Engineer: The target is the Gsr3887 protein from Gloeobacter violaceus: MTVNVAPIAEEDQSPQPVWVGPFAAARHLGYACARSMERLRPRMPEGICWVKLNSRTVRYNLDALELWAECQGSPDVWAAAVEELRAQRAARVGVL

The starting binder is an antibody Fv: VH: QVQLQQSGAELVKPGASVKLSCKASGYTSTFQVINWVRQRPEQGLEWIGWIFLGKPSTQYNEKFKGKATLTTDTSSSTAYMQLSRLTSEDSAVYFCARRPFLRAFTYWGQGTLVTVSA VL: DIVMTQSPATLSVTPGDRVSLSCRASQSIRSRLHWYQQKSHESPRLLIKYASQLESGIPSRFSGSGSGSDFTLSINSVEPEDVGVYYCQNNRYLLATFGAGTKLELK

This is the structural model for those sequences.
Amino acid sequence: MTVNVAPIAEEDQSPQPVWVGPFAAARHLGYACARSMERLRPRMPEGICWVKLNSRTVRYNLDALELWAECQGSPDVWAAAVEELRAQRAARVGVL
Amino acid sequence: QVQLQQSGAELVKPGASVKLSCKASGYTSTFQVINWVRQRPEQGLEWIGWIFLGKPSTQYNEKFKGKATLTTDTSSSTAYMQLSRLTSEDSAVYFCARRPFLRAFTYWGQGTLVTVSA
Amino acid sequence: DIVMTQSPATLSVTPGDRVSLSCRASQSIRSRLHWYQQKSHESPRLLIKYASQLESGIPSRFSGSGSGSDFTLSINSVEPEDVGVYYCQNNRYLLATFGAGTKLELK
Repeated sequence: MTVNVAPIAEEDQSPQPVWVGPFAAARHLGYACARSMERLRPRMPEGICWVKLNSRTVRYNLDALELWAECQGSPDVWAAAVEELRAQRAARVGVL
Repeated sequence: QVQLQQSGAELVKPGASVKLSCKASGYTSTFQVINWVRQRPEQGLEWIGWIFLGKPSTQYNEKFKGKATLTTDTSSSTAYMQLSRLTSEDSAVYFCARRPFLRAFTYWGQGTLVTVSA
Repeated sequence: DIVMTQSPATLSVTPGDRVSLSCRASQSIRSRLHWYQQKSHESPRLLIKYASQLESGIPSRFSGSGSGSDFTLSINSVEPEDVGVYYCQNNRYLLATFGAGTKLELK
């Protein structure tokens, strides 16, 4: 069973996500070093904010990180934002 | 083609409330974020807030908290905005527009004129 | 909060002129900047998304440039139908902030 996703509607398409390494991600969020990202990952959804490409390589979605940071203190708003991010990923994958 | 159809013009007295509607059609997906924007006479655009069609999630511009209340009827794909305790400063055109969090305001309704007159 | 500053407030032009409209953000918004055109008695229309991407159906005389905090909308040869108000909009995620607009009018 594949994801039941309607064909991409006539809608504004955002640019491809900017995926960066842990040093760039830490700098973007204002942390001093990349090790800070290791401590933050459990607080963020895998697949949305970050992915492992292999056992040693992690990439971060800058747009999702900014949205995650902006939604701190508003868990219901963050949950809604995550659903939009997931829906956009599912629509791009497409089954047709 | 996504279309947003808004309700007709309103003429109301100060102190009253009004409920504006915005019906979405032409979508192949039920996941939608509807935004509301105010434009007072000869003034710019002011973002009011957004609401999900199909969920009770909303966000308001702080300026409009207590003035605007956003709701939906998912079965009819309609978003509503109630404006309360109206004054002459609330006389404006009110637009609904579709903007998912990561996207531009691509689809706009035609606007609803609200006139608050004693 | 991010403040969007547009200049000039009004721009009087002759058809055929090349014009530039400025939008400045009070802090970096990378390329999360959109431009809209609003003609008299109409809804706003999206022209440029993400600072420089021309929206489908918009004439190629329109272009956008900039990143960070300084952005420009250019019309390389103004047509009479371009009369209206142009708004920039900061698109940082949960909130939207519009500039005050630049009115484009014919001399």

Where does it sit?

Analyst: Against helices carrying Asp63 to Cys71 and Asp76 to Gln88, and a loop around Asp12. Numbering is sequential along each chain. Binder residues are marked VH or VL, and unmarked residues are the target's. All structures and binding effects here are computed, not measured.

Engineer: Would VH R103S with VL R32N be expected to raise or lower binding?

Analyst: Lower it, most likely, so the start remains the running best. VH Arg103, in CDR-H3, lies against Asp12 and hydrogen-bonds to its backbone, though near the target's like-charged Arg92. VL Arg32, in CDR-L1, forms a salt bridge with Asp63. The variant has no reliable pose. Removing positive charges beside acids may hurt, but the two swaps can't be separated.

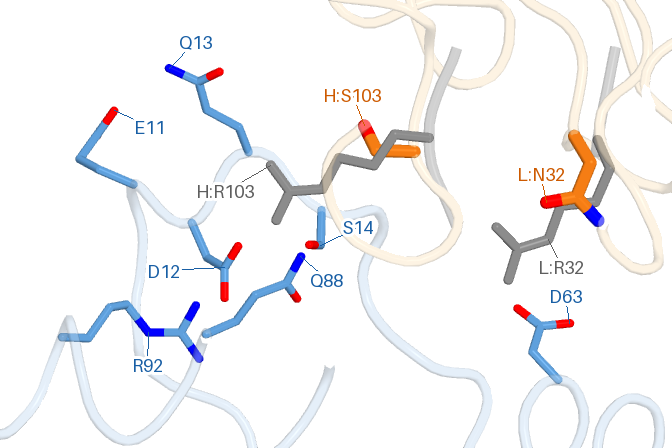
VH R103S and VL R32N near target Asp12 and Asp63, with old side chains gray, new ones orange and target residues blue. Here and below, any dashes link polar atoms that lie close in one sampled model; the discussion ignores those that don't recur across predictions.

Engineer: What happens to binding with VH F31Y and VL L95V?

Analyst: It likely goes up, and this becomes the running best. VH position 31, in CDR-H1, rests on Glu83 with either ring. VL position 95, in CDR-L3, makes no lasting contact either way, and VH Arg98 loses its salt bridge to Glu11. The contacts don't explain the gain or single out either swap.

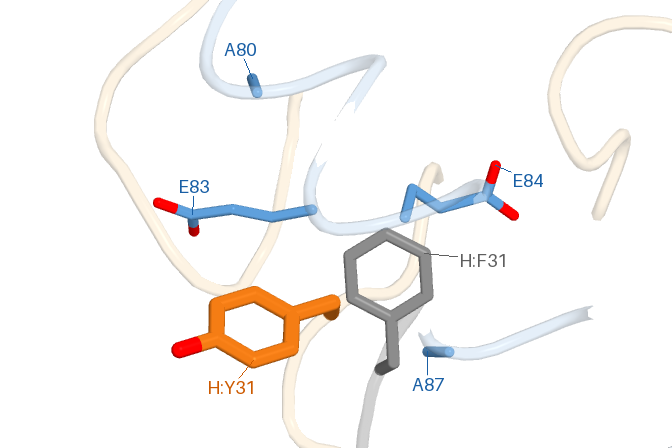
VH F31Y with target Glu83 and Glu84.

Engineer: What do VH F101W and VL Y50F do to predicted affinity?

Analyst: They lower it, so both are dropped. VH Phe101, in CDR-H3, nestles against Leu67, Ala81, Glu84 and Leu85, with backbone hydrogen bonds to Glu84 and Gln88. Tryptophan keeps only the two leucines. VL position 50, in CDR-L2, touches Pro15 with either ring. The bulkier tryptophan may fit poorly, though this pair doesn't isolate it.

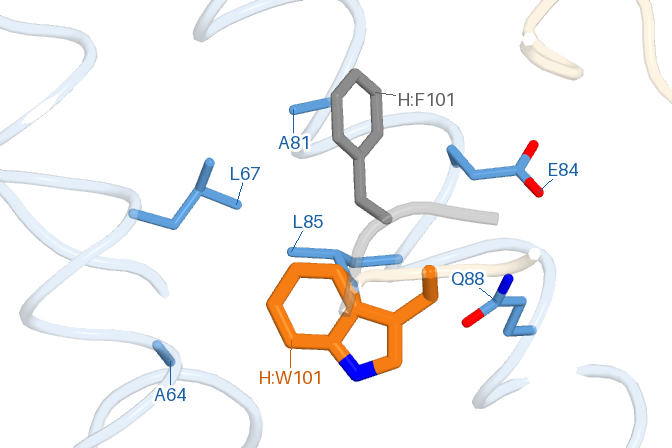
VH F101W with target Leu67, Ala81, Glu84 and Leu85.

Engineer: What happens when the binder carries VH S57I?

Analyst: Binding probably improves, making this the running best. VH Ser57, in CDR-H2, only grazes Asp76, Val77 and Ala80. Isoleucine settles against Asp76 and Val77, plausibly covering greasy surface that the small, polar serine leaves exposed.

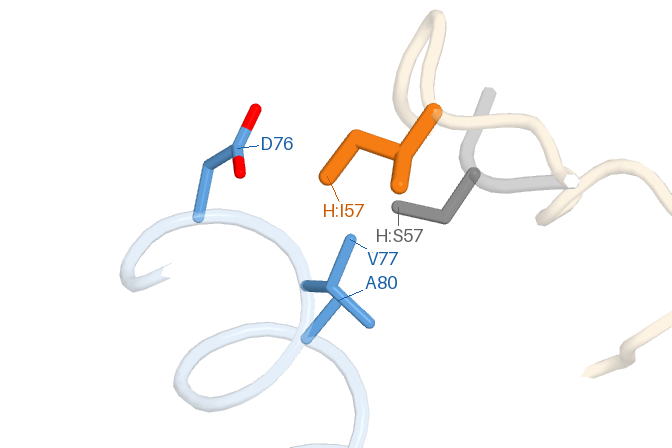
VH S57I with target Asp76, Val77 and Ala80.

Engineer: Tell me whether VL R92K leaves binding better or worse than the running best.

Analyst: Neither; predicted binding is about equal, so arginine stays. Both side chains reach from CDR-L3 to form a salt bridge with Glu70, and for that pairing either positive group seems adequate. New contacts from VH Val33 to Glu84 and VH Ile57 to Ala80 bring no evident gain.

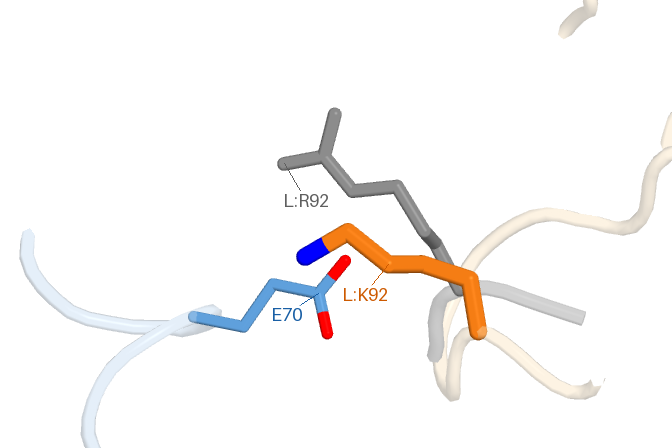
VL R92K with target Glu70.

Engineer: Would VH F101R be expected to raise or lower binding?

Analyst: Lower it sharply, most likely, so phenylalanine stays. With the ring gone from Leu67, Ala81, Glu84 and Leu85, no dependable pose emerges. Despite the nearby glutamate, this spot is largely hydrophobic, and burying a charge there is presumably costly.

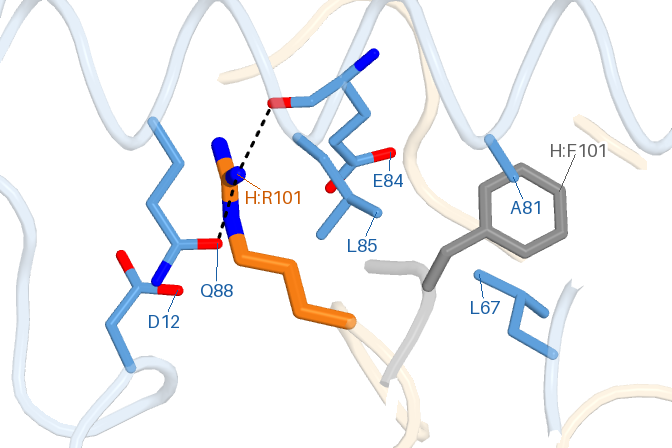
VH F101R with target Leu67, Glu84 and Leu85.

Engineer: What happens to binding in the VH L102T variant?

Analyst: It likely falls a long way, and the swap is discarded. VH Leu102, in CDR-H3, fits against Asp63, Ala64, Leu67 and Leu85, while threonine holds no stable contact. The binder shifts, VH Phe101 loses Leu85 and its bond to Gln88, and VH Phe52 leaves Glu84. Threonine seems too short and polar to anchor the loop.

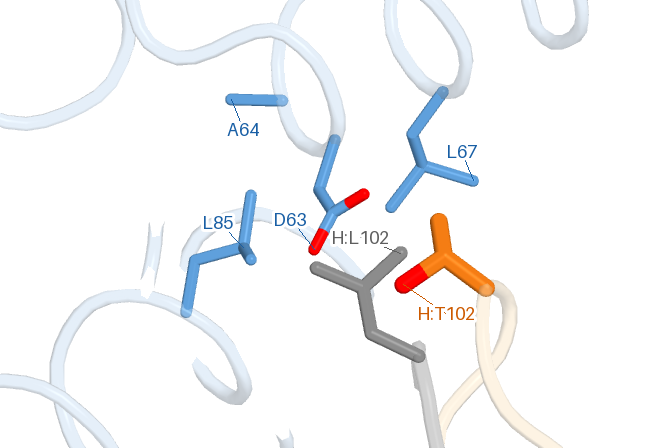
VH L102T with target Asp63, Ala64, Leu67 and Leu85.

Engineer: What does VH I57V do to affinity?

Analyst: Nothing meaningful is predicted, and isoleucine stays. Valine keeps Val77 and trades Asp76 for Ala80, while VH Val33 picks up Glu84. Either branched hydrophobic residue appears to cover this patch well enough.

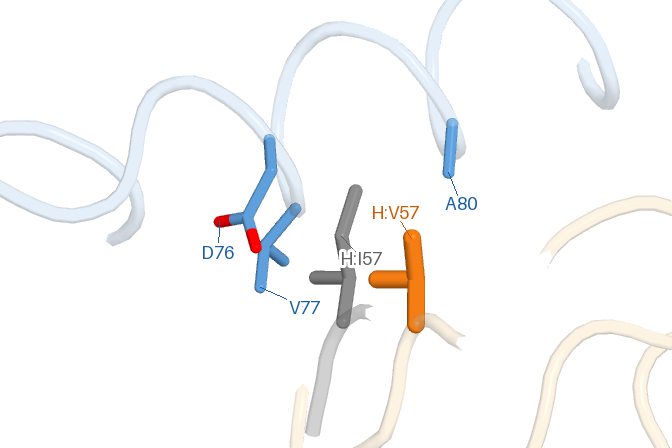
VH I57V with target Asp76, Val77 and Ala80.

Engineer: What happens when the binder carries VL R30F?

Analyst: Binding probably stays level, so the running best stands. VL Arg30, in CDR-L1, touches His28 and Leu62 and forms salt bridges with Asp63 and Glu66. Phenylalanine keeps only His28. Elsewhere, VL Arg92 gains Glu66 and VL Leu94 loses Cys71. The ring's contact may offset the missing bridges, but the contacts don't settle that.

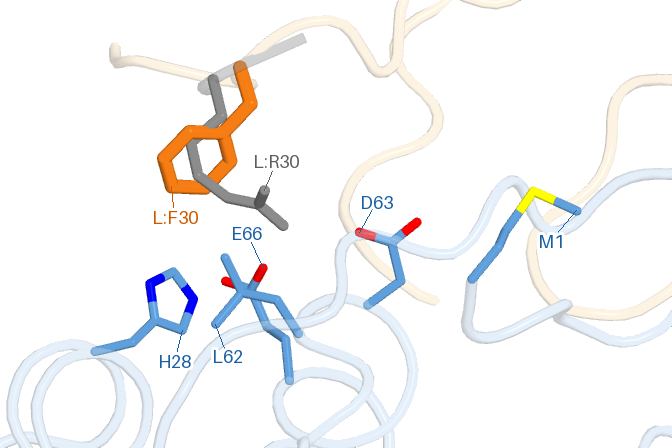
VL R30F with target His28, Leu62, Asp63 and Glu66.

Engineer: Does VL Y93K leave binding better or worse?

Analyst: Better, by prediction, and it becomes the running best. VL Tyr93, in CDR-L3, lies across Asp63, Glu66, Leu67 and Glu70, hydrogen-bonding to Asp63 and, through its backbone, Glu70. Lysine merely rests on Glu70. Elsewhere, VH Arg98 gains a salt bridge to Glu84 and VL Arg92 a hydrogen bond to His28, while VH Phe52 loses Glu84 and VL Leu94 loses Cys71. The new bonds, or added positive charge near so many acids, may outweigh the losses.

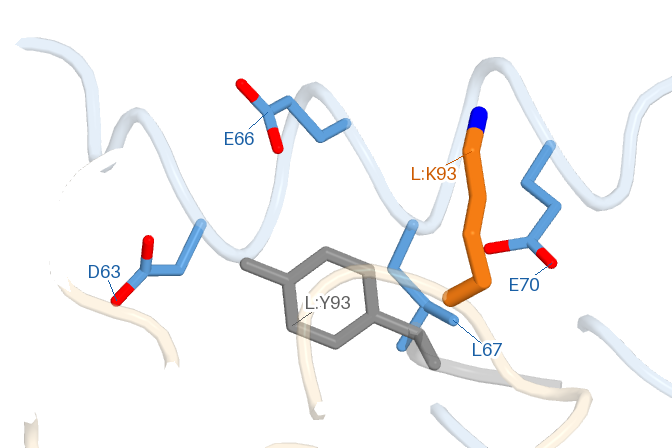
VL Y93K with target Asp63, Glu66, Leu67 and Glu70.

Engineer: On this background, would VL R92K be expected to raise or lower binding?

Analyst: Lower it, most likely, so arginine stays. VL Arg92 now spans His28 and Glu66, whereas lysine just brushes Glu66 and Glu70. New contacts from VL Arg32 to Glu66 and VH Tyr31 to Glu84 don't compensate. Lysine could stand in for the earlier Glu70 pairing, but this arrangement may need arginine's broader tip.

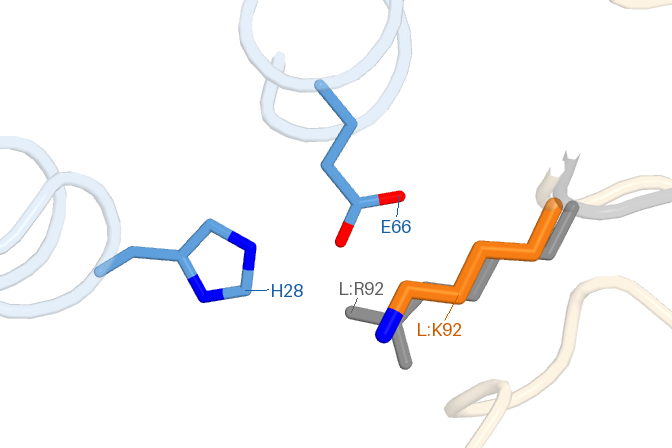
VL R92K with target His28 and Glu66.

Engineer: What happens with VH L102T now that VL Lys93 is present?

Analyst: Binding likely drops steeply again, and leucine is kept. It sits against Asp63, Leu67 and Leu85, while threonine only skims the leucines and Gln88. VH Phe101 again loses Leu85 and Gln88, and VH Arg98 loses Glu84. That suggests the leucine also holds its neighbours in place.

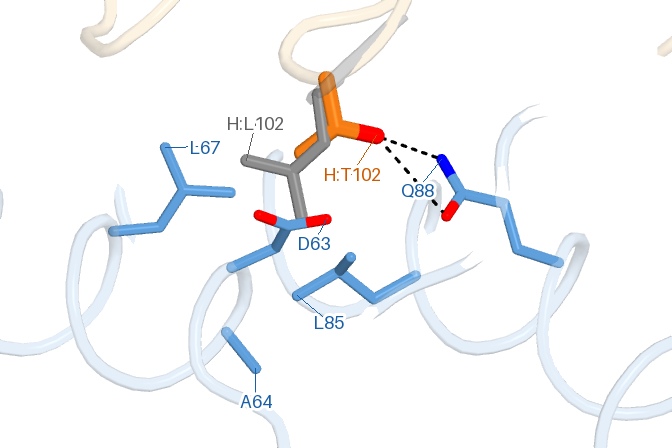
VH L102T with target Asp63, Leu67, Leu85 and Gln88.

Engineer: What does VL R30I do to predicted affinity?

Analyst: It lowers it, so the swap is set aside. Salt bridges to Asp63 and Glu66 give way to a faint touch on Glu66, and VL Arg92 loses His28, though VL Tyr50 gains Ser14. Phenylalanine gave up those bridges without penalty on an earlier background, so charge may not be the whole story. Isoleucine perhaps offers too little contact in exchange.

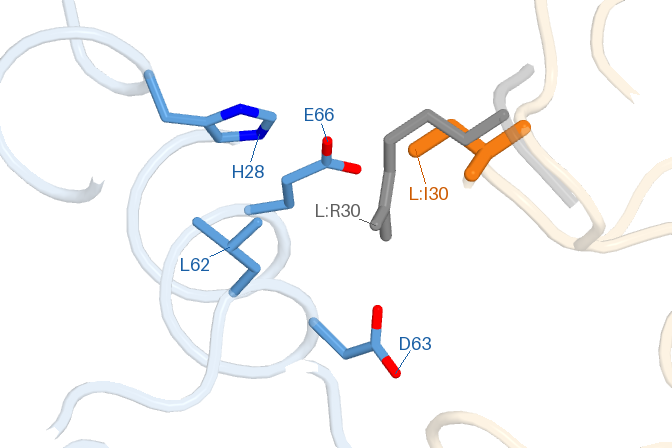
VL R30I with target His28, Asp63 and Glu66.

Engineer: What happens when the binder carries VH R98Y?

Analyst: Binding probably holds steady, and the running best is unchanged. VH Arg98, in CDR-H3, forms salt bridges with Glu11 and Glu84, while tyrosine finds no lasting partner. VH Thr30 gains Gln88, and VH Phe52 takes over Glu83 from VH Tyr31. The bridges appear dispensable, or else the rearrangement makes up for them.

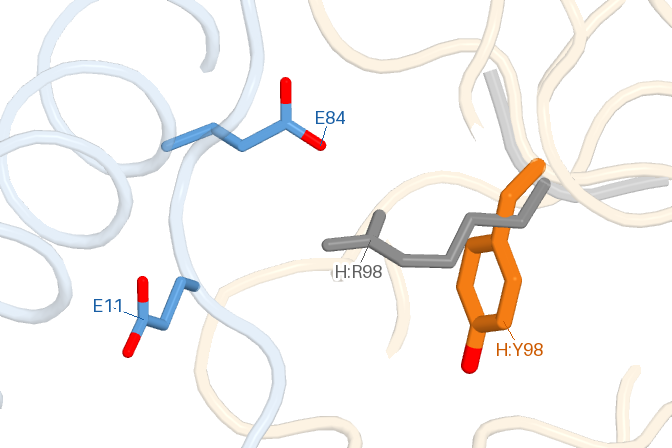
VH R98Y with target Glu11 and Glu84.

Engineer: Tell me whether VL Y50F alone leaves binding better or worse.

Analyst: Neither; predicted binding is about equal, and tyrosine stays. Both rings lie on Pro15, so the hydroxyl seems unimportant. VH Tyr31 gains Glu84, and VL Arg92 loses His28 at no evident net cost. This points to VH F101W as the likelier cause of the earlier paired loss.

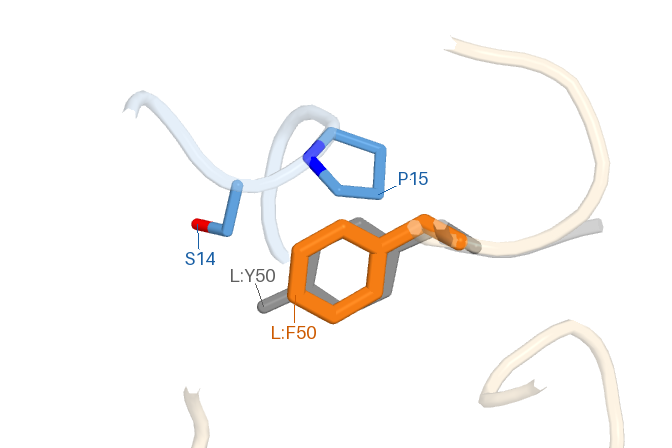
VL Y50F with target Ser14 and Pro15.

Engineer: Would VH F101L be expected to raise or lower binding?

Analyst: Lower it greatly, most likely, so phenylalanine remains. Leucine keeps Ala81, Glu84 and both backbone hydrogen bonds but misses Leu67 and Leu85. The binder moves, separating VH Tyr31 from Glu83, VH Arg98 from Glu84 and VH Leu102 from Asp63. Being hydrophobic is apparently not enough; the site seems to need phenylalanine's size and shape.

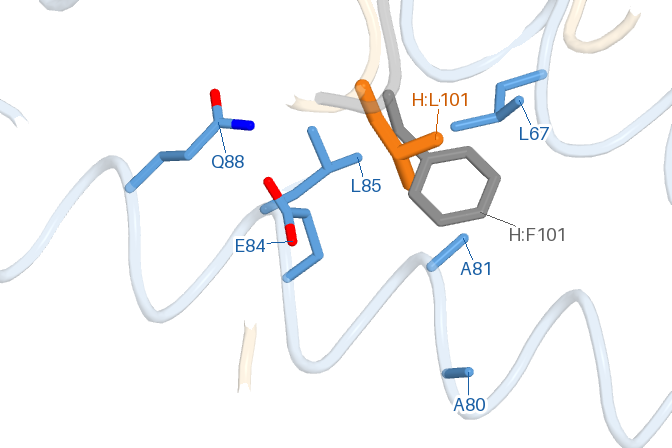
VH F101L with target Leu67, Ala81, Glu84 and Leu85.

Engineer: Which design is best overall?

Analyst: The one carrying VH F31Y, VH S57I, VL Y93K and VL L95V. It is predicted to bind far better than the start, with moderate confidence in the modelled interface.

Its sequence is: VH: QVQLQQSGAELVKPGASVKLSCKASGYTSTYQVINWVRQRPEQGLEWIGWIFLGKPITQYNEKFKGKATLTTDTSSSTAYMQLSRLTSEDSAVYFCARRPFLRAFTYWGQGTLVTVSA VL: DIVMTQSPATLSVTPGDRVSLSCRASQSIRSRLHWYQQKSHESPRLLIKYASQLESGIPSRFSGSGSGSDFTLSINSVEPEDVGVYYCQNNRKLVATFGAGTKLELK

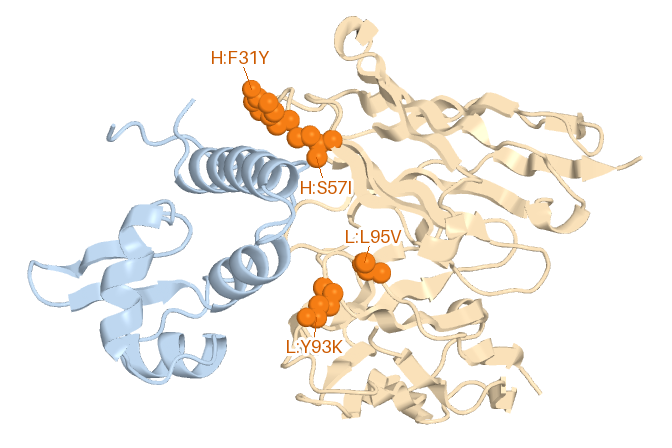
The whole final complex, with the target pale blue, the binder pale orange and side chains that differ from the start as orange spheres.

Engineer: What does this target want from a binder?

Analyst: The predictions favor a hydrophobic anchor on Leu67 and Leu85, made of phenylalanine at VH 101 and leucine at VH 102, with isoleucine or valine at VH 57 covering Val77. Around the acidic Asp63, Glu66 and Glu70, they favor lysine over tyrosine at VL 93 and, alongside it, arginine at VL 92. The arginines at VH 103 and VL 32 look worth keeping, as do VH Tyr31 and VL Val95, though each pair is only judged together.

There is latitude for phenylalanine at VL 30 or VL 50 and tyrosine at VH 98. The predictions argue against isoleucine at VL 30 and, most strongly, against threonine at VH 102 or arginine, leucine and probably tryptophan at VH 101.